The target is a KTSC domain-containing protein from Actinomycetes: MKRERVRSRAIVGVGYDRATNVLEIEFAGDGGIYQYFAVPPSVAAALLTAESAGRFVNEQIKPRYRAVWVE

The starting design is a 94-residue minibinder: MLIRASFNKVEGYGKNGIEPTEEDRKLVRKLITKIAAKAFKVLPPSIKIETPIYKKGKGTKREIIVELDDEEDVKKLLSVFEEFSDYIEIEEVQ

Predicted starting complex, target first:
């Protein structure tokens, strides 16, 4: 999955696949790459425009969507 | 119950003296995504899917590990794994 770089100390990049509704996040500092499942396109778009991508992930993504570590 | 499956049927994994190529890694990531998506649809919301990668001997192993409390959930997960039997092999059911 292709990821876009973001301005964040906690997040290196974010990718989203509209066909599968899978959101992929690369975390900084050996934090790993995680996929989040059943993420609506509107939520992925909100992450990409968020004032703080890291805060958005901690508050809106991690508590709501099931995840798999992929790397 | 602990269910463990391995990507031993993908060329770069589980084989002595062979390392996964970038194409092998991309394939396995796609498979993990598909398997996880199907598993999450049929299993309880509390289920966690672990996907460890580690060296074993001179090869690399990539696994899917799920802990389940209910035998019916085990049957559902095994059915998901069977759809991908060209790529994965069930190694342990405890």
């Amino acid at each position: 999955m292709k990821r876009e770089r973001v301005r964040s100390r906690a997040i290196v990049g974010v990718g989203y696949d509209r066909a599968t509704n899978v959101l992929e996040i690369e975390f900084a500092g050996d934090g790993g790459i995680y996929q989040y499942f059943a993420v609506p396109p509107s939520v992925a778009a909100a992450l990409l425009t968020a004032e703080s991508a890291g805060r958005f992930v901690n508050e809106q993504i991690k508590p709501r969507y099931r995840a798999v570590w992929v790397e | 119950m602990l269910i463990r499956a391995s990507f031993n049927k993908v060329e770069g994994y589980g084989k002595n003296g062979i390392e996964p190529t970038e194409e092998d890694r991309k394939l396995v990531r796609k498979l993990i995504t598909k398997i996880a998506a199907k598993a999450f649809k049929v299993l309880p919301p509390s289920i966690k899917i672990e996907t460890p990668i580690y060296k074993k001997g001179k090869g690399t192993k990539r696994e899917i590990i799920v802990e389940l409390d209910d035998e019916e959930d085990v049957k559902k997960l095994l059915s998901v794994f069977e759809e991908f039997s060209d790529y994965i092999e069930i190694e342990e059911v405890q």

The site centers on the target's strand from A67 to E71 and the loop leading into it, which includes R66, with V22, Q35 and F37 on nearby strands. The binder lays its first helix across target F37, then follows R66 through V70 with a loop and two strands.

Every structure and outcome here comes from computation, with nothing measured in an assay. Each variant is built on, and compared with, the best design so far, called the incumbent.

## Variant 1: R29K/F40I/L43Q

In the binder's first helix, R29 forms a salt bridge with target E71, while F40 rests against target F37, R66 and V68 and makes a backbone hydrogen bond to R66. Binder L43, in the following loop, only grazes R66.

The combination is predicted to weaken binding sharply. No reliable complex emerges, so the new contacts are unknown. Lysine keeps the charge and isoleucine stays hydrophobic, but both change shape, and no single mutation can be blamed.

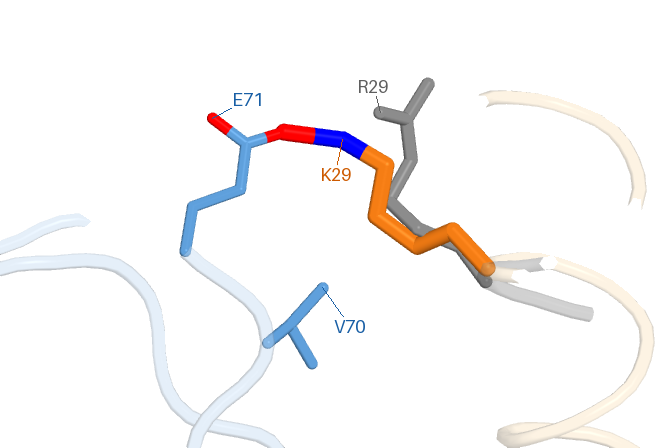
R29K beside target V70 and E71, with the old side chain in gray, the new one in orange and target residues in blue. In every panel, a dashed line is a polar contact in that particular model; only those that persist from model to model count as bonds in the text.

## Variant 2: F40R/R62T

Binder F40 loses the ring that lies on target F37 and V68. Also replaced is R62, which reaches from the binder's third strand to hydrogen-bond with the backbone of target V70.

This pair is computed to be strongly unfavorable, and its placement is uncertain. An arginine at position 40 might repel target R66, and threonine is probably too short to reach V70.

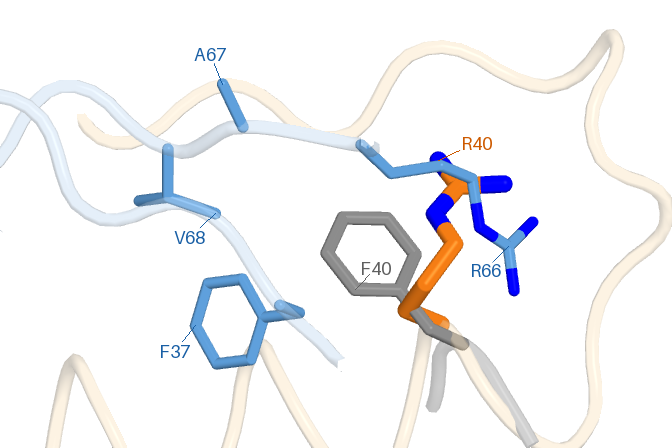
F40R near target F37, R66, A67 and V68, with the variant overlaid on the earlier design's pose.

## Variant 3: E50Y/I53G/T60G

Binder I53, on the second strand, sits against target W69. Neither E50 nor T60 has a lasting contact with the target.

Together the mutations are predicted to weaken binding. G53 hardly reaches W69, Y50 and G60 find no partner, and binder R62 gains a hydrogen bond to the W69 backbone. Lost cover over the tryptophan is a plausible cause, though glycines may also loosen the binder's strands.

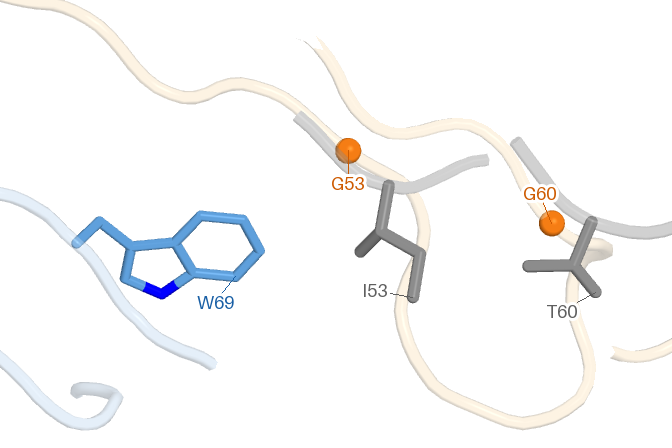
I53G and T60G, shown with target W69.

## Variant 4: F40E/P44D/P52F

Binder F40 contacts target F37, R66 and V68, and the backbone of loop residue P44 hydrogen-bonds to R66. P52 makes no consistent contact.

The computed effect is highly unfavorable, with no dependable binding mode. Acids might seem natural partners for R66, but this variant also removes an aromatic ring and two prolines that may shape the loop. These effects cannot be separated.

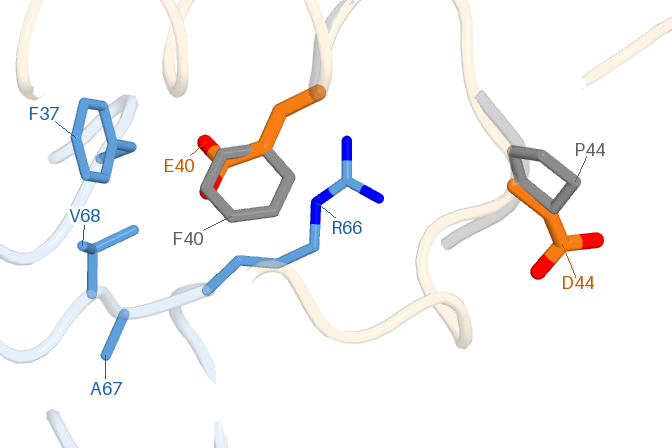
F40E and P44D near target F37, R66, A67 and V68, superimposed on the earlier design's pose.

## Variant 5: P52I/K58N

Both binder residues lie in loops, and neither touches the target consistently.

Predicted binding is essentially unchanged, so the starting design remains the incumbent. I52 brushes target W69, N58 makes no stable contact, and binder L43 picks up a backbone hydrogen bond to target R66. Added contacts do not necessarily add up to a better interface.

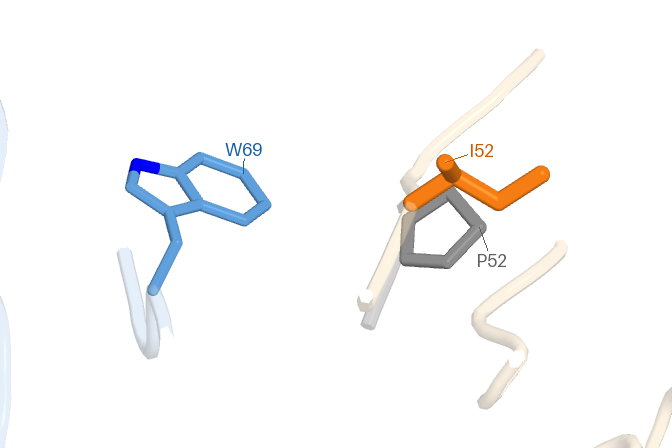
P52I next to target W69.

## Variant 6: T51S

Binder T51, in the loop before the second strand, hydrogen-bonds to the backbone of target W69. Serine keeps the hydroxyl and drops a methyl group.

This small change is computed to be unfavorable. S51 makes the same hydrogen bond, so the contacts do not explain the loss. Threonine's branched side chain may hold the hydroxyl and local backbone more firmly in place.

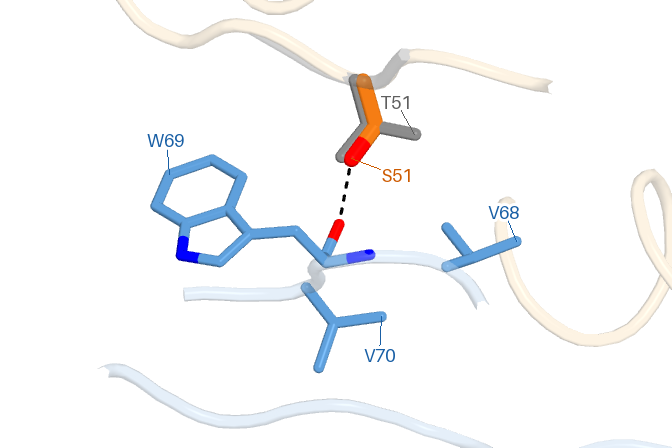
T51S alongside target V68, W69 and V70.

## Variant 7: R29Q/F40D/R62L

Binder R29 pairs with target E71, F40 lies on target F37, R66 and V68, and R62 hydrogen-bonds to the target's V70 backbone.

Binding is predicted to become much weaker, and the binder cannot be placed with confidence. Glutamine cannot form a salt bridge, and a leucine side chain cannot hydrogen-bond. With several contact points altered at once, the result says little about any one mutation.

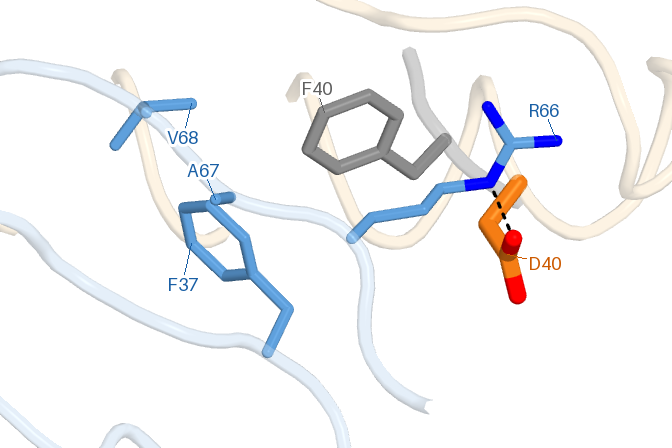
F40D with target F37, R66, A67 and V68.

## Variant 8: I32V

Binder I32, in the first helix, makes only glancing contact with target V68 and V70. Valine is one carbon smaller.

The mutation is predicted to weaken binding. V32 has no persistent contact with the target, suggesting that even light hydrophobic contact matters here. Valine's lower helix propensity could also contribute.

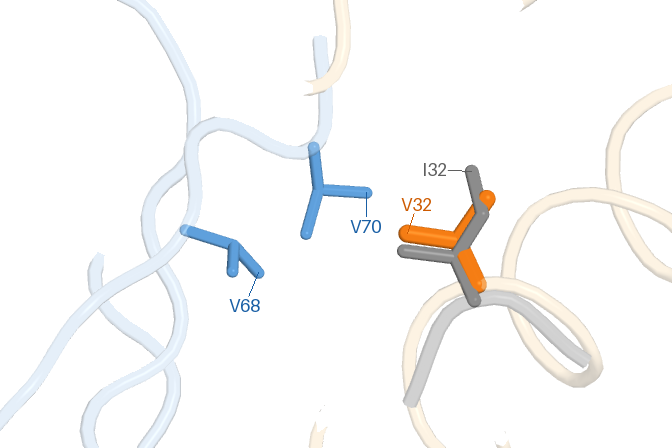
I32V opposite target V68 and V70.

## Variant 9: A37L

Binder A37, in the first helix, touches target F37 with its lone methyl group.

Leucine is computed to be favorable, and this variant becomes the incumbent. L37 keeps the F37 contact and extends to target T20 and V22, while binder T33 gives up its packing against V22 and F37. The larger side chain, well suited to a helix, probably covers this largely nonpolar patch better than alanine and threonine did together.

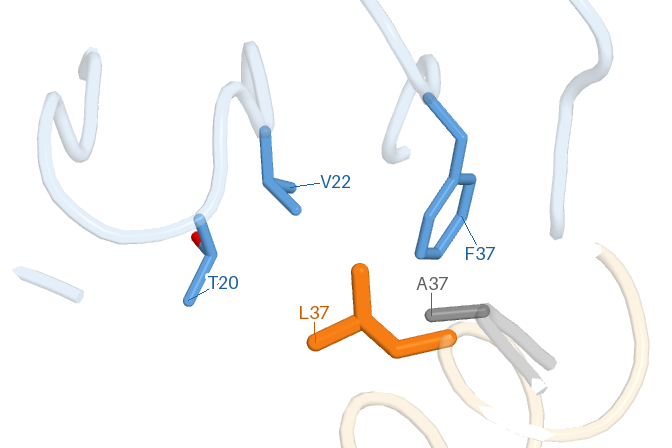
A37L with target T20, V22 and F37.

## Variant 10: F40D/P45L/D70E

On the incumbent carrying L37, binder F40 contacts target F37, R66 and V68, and loop residue P45 just skims R66. Binder D70 has no regular target contact.

The set is predicted to strengthen binding, and all three mutations are carried forward. D40 still touches F37 and now forms a salt bridge with R66. L45 lies against that arginine, and the backbones of binder L43, P44 and I47 hydrogen-bond to it. Binder E70 makes no stable contact.

R66 thus appears to gain a pocket suited to both its charged tip and its nonpolar stem. F40D was also part of the much poorer variant 7, so its value may depend on having L37 or L45, or on keeping R29 and R62. It is never tested alone.

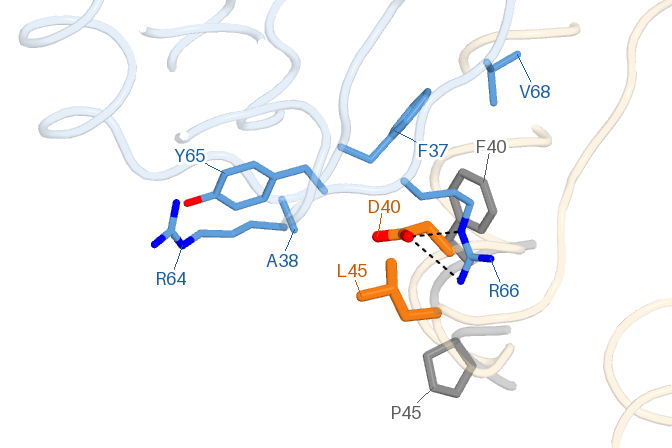
F40D and P45L among target F37, A38, R64, Y65, R66 and V68.

## Variant 11: K41P/L68V

Binder K41 ends the first helix, and binder L68 lies in the third strand. Neither is in sustained contact with the target.

The pair is computed to be favorable and joins the incumbent. The new residues do not engage the target either, but binder D40 adds a backbone hydrogen bond to target R66, and L45 now reaches target Y65. The benefit seems indirect: proline may set the turn out of the helix, or valine may suit the strand better.

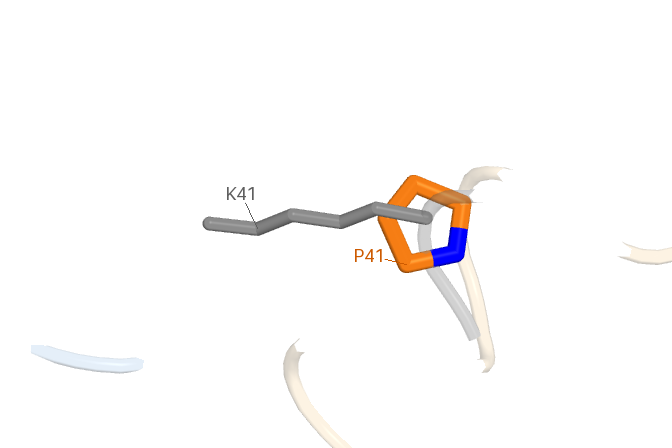
K41P, with no target residue near enough to be shown.

## Variant 12: K34Q/K48P/T51S

Binder K34 in the helix and K48 in the loop have no lasting target contacts. T51 hydrogen-bonds to the backbone of target W69.

A large loss of binding is predicted, and no trustworthy pose results. T51S was already unfavorable alone, but the larger drop here suggests that another mutation contributes, perhaps the proline within the contact loop.

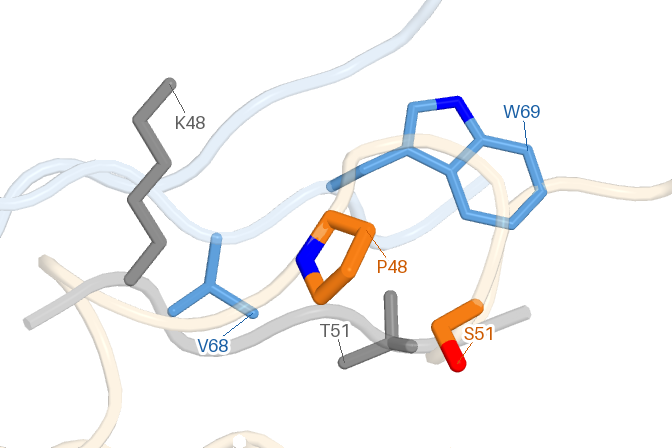
T51S and K48P near target V68 and W69, with the variant placed on the earlier design's pose.

## Variant 13: K48P/L77V

Neither binder K48 nor L77, in the second helix, contacts the target consistently.

The variant is computed to be very unfavorable, leaving the binder's position unresolved. Valine could disturb the binder's own packing, but the shared K48P is now the stronger suspect.

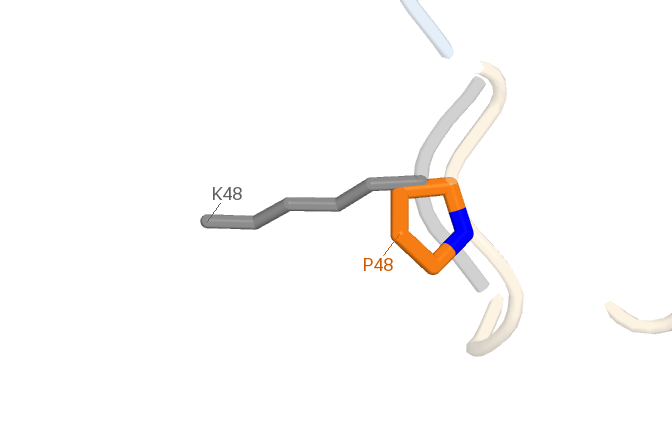
K48P, with no target residue within drawing range.

## Variant 14: T51S

This mutation returns alone on the current incumbent, where binder T51 still hydrogen-bonds to the backbone of target W69.

Once more it is predicted to weaken binding. S51 keeps the bond and binder R29 gains packing against target E71, but L45 loses touch with target Y65. The same result on two backgrounds supports a role for threonine's methyl group, possibly in steadying the loop.

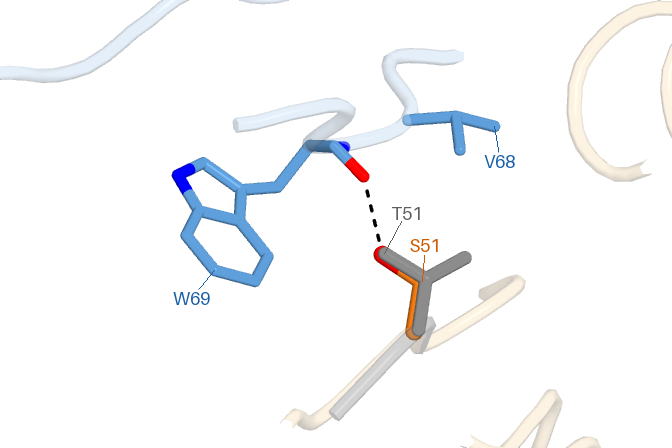
T51S beside target V68 and W69.

## Variant 15: K48P

Binder K48 has no regular target contact of its own, but sits between I47, which bonds to target R66, and I49, which lies on target V68.

Proline alone is computed to be strongly unfavorable. The binder adopts a different pose, with P48 against target R7, outside the original site. Proline restricts the backbone and lacks an amide hydrogen, so it probably disrupts the loop shape its neighbors need. That could also account for variants 12 and 13.

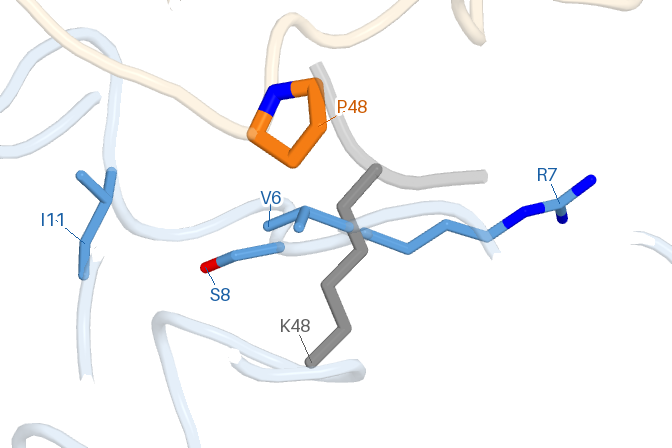
K48P near target V6, R7, S8 and I11, with the earlier binder overlaid on the variant's pose.

## Variant 16: K48P/T51S/I53K

Binder K48 lacks a stable target contact, T51 bonds to the backbone of target W69, and I53 rests against that tryptophan.

Together these are predicted to weaken binding severely, and no convincing complex forms. K48P could explain this by itself, so the effect of lysine at position 53 remains unknown.

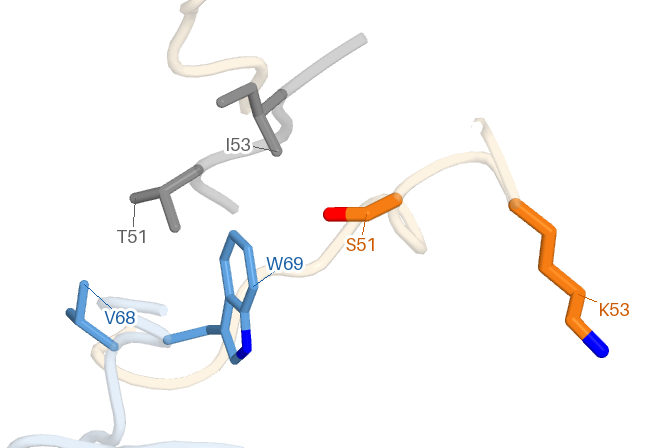
T51S and I53K by target V68 and W69, with the variant superimposed on the earlier design's pose.

## Variant 17: T51S/P52S/E92I

Binder T51 hydrogen-bonds to the backbone of target W69. Neighboring P52 and E92, on the fourth strand, make no consistent contact.

The computed outcome is markedly unfavorable. S51 keeps its bond and also packs against W69, S52 grazes it, and I92 finds no partner, while binder L45 loses target Y65. These shifts hardly explain so large a drop. Adjacent serines may leave the loop too flexible, though E92I cannot be ruled out.

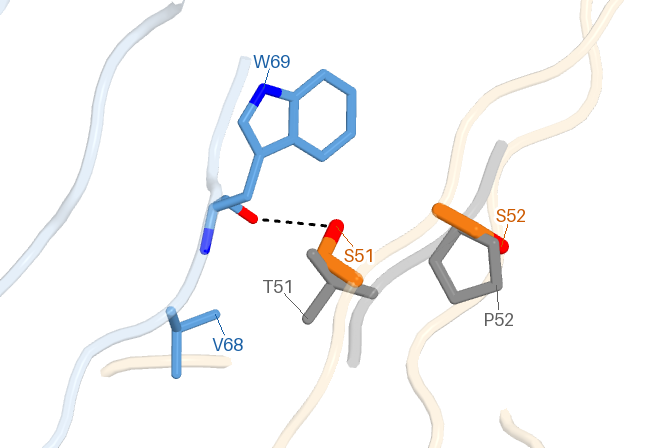
T51S and P52S with target V68 and W69.

## What the target wants

The best design overall is variant 11, which carries A37L/F40D/K41P/P45L/L68V/D70E. Its interface is modelled with confidence, and it is predicted to bind far more strongly than the starting design.

Its sequence is: MLIRASFNKVEGYGKNGIEPTEEDRKLVRKLITKIALKADPVLPLSIKIETPIYKKGKGTKREIIVEVDEEEDVKKLLSVFEEFSDYIEIEEVQ

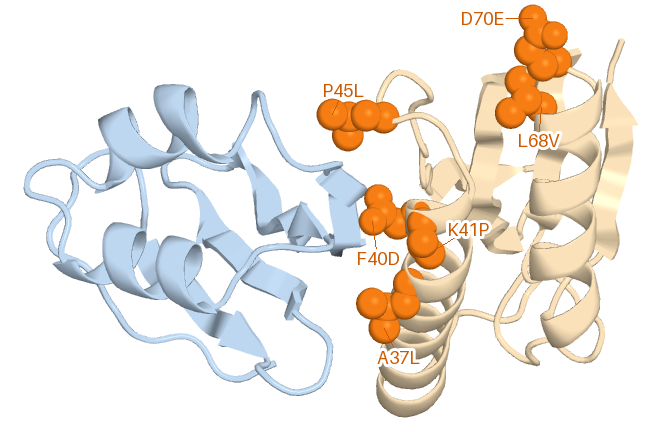
The final complex, with the target in pale blue, the binder in pale orange and side chains that differ from the start as orange spheres.

The predictions favor hydrophobic cover over target T20, V22 and F37, with leucine at binder position 37 supported by a single-mutation comparison. Around target R66, they favor an aspartate at position 40 together with a leucine at 45 and backbone hydrogen bonds from the surrounding loop. This arrangement, like the addition of P41 and binder V68, is supported only as a combination.

Along the target's strand, the predictions favor isoleucine over valine at binder position 32 and threonine over serine at 51. The best design also keeps I49 on target V68, I53 and R62 on W69, T33 bonded to Q35 and R29 paired with E71, although none of these is tested alone.

The clearest thing to avoid is proline at binder position 48. Variants that strip the side chain from position 53, or replace R29 or R62, also fare poorly in the predictions, though always alongside other mutations. This target appears to want both well-matched side chains and a loop whose shape keeps them in place.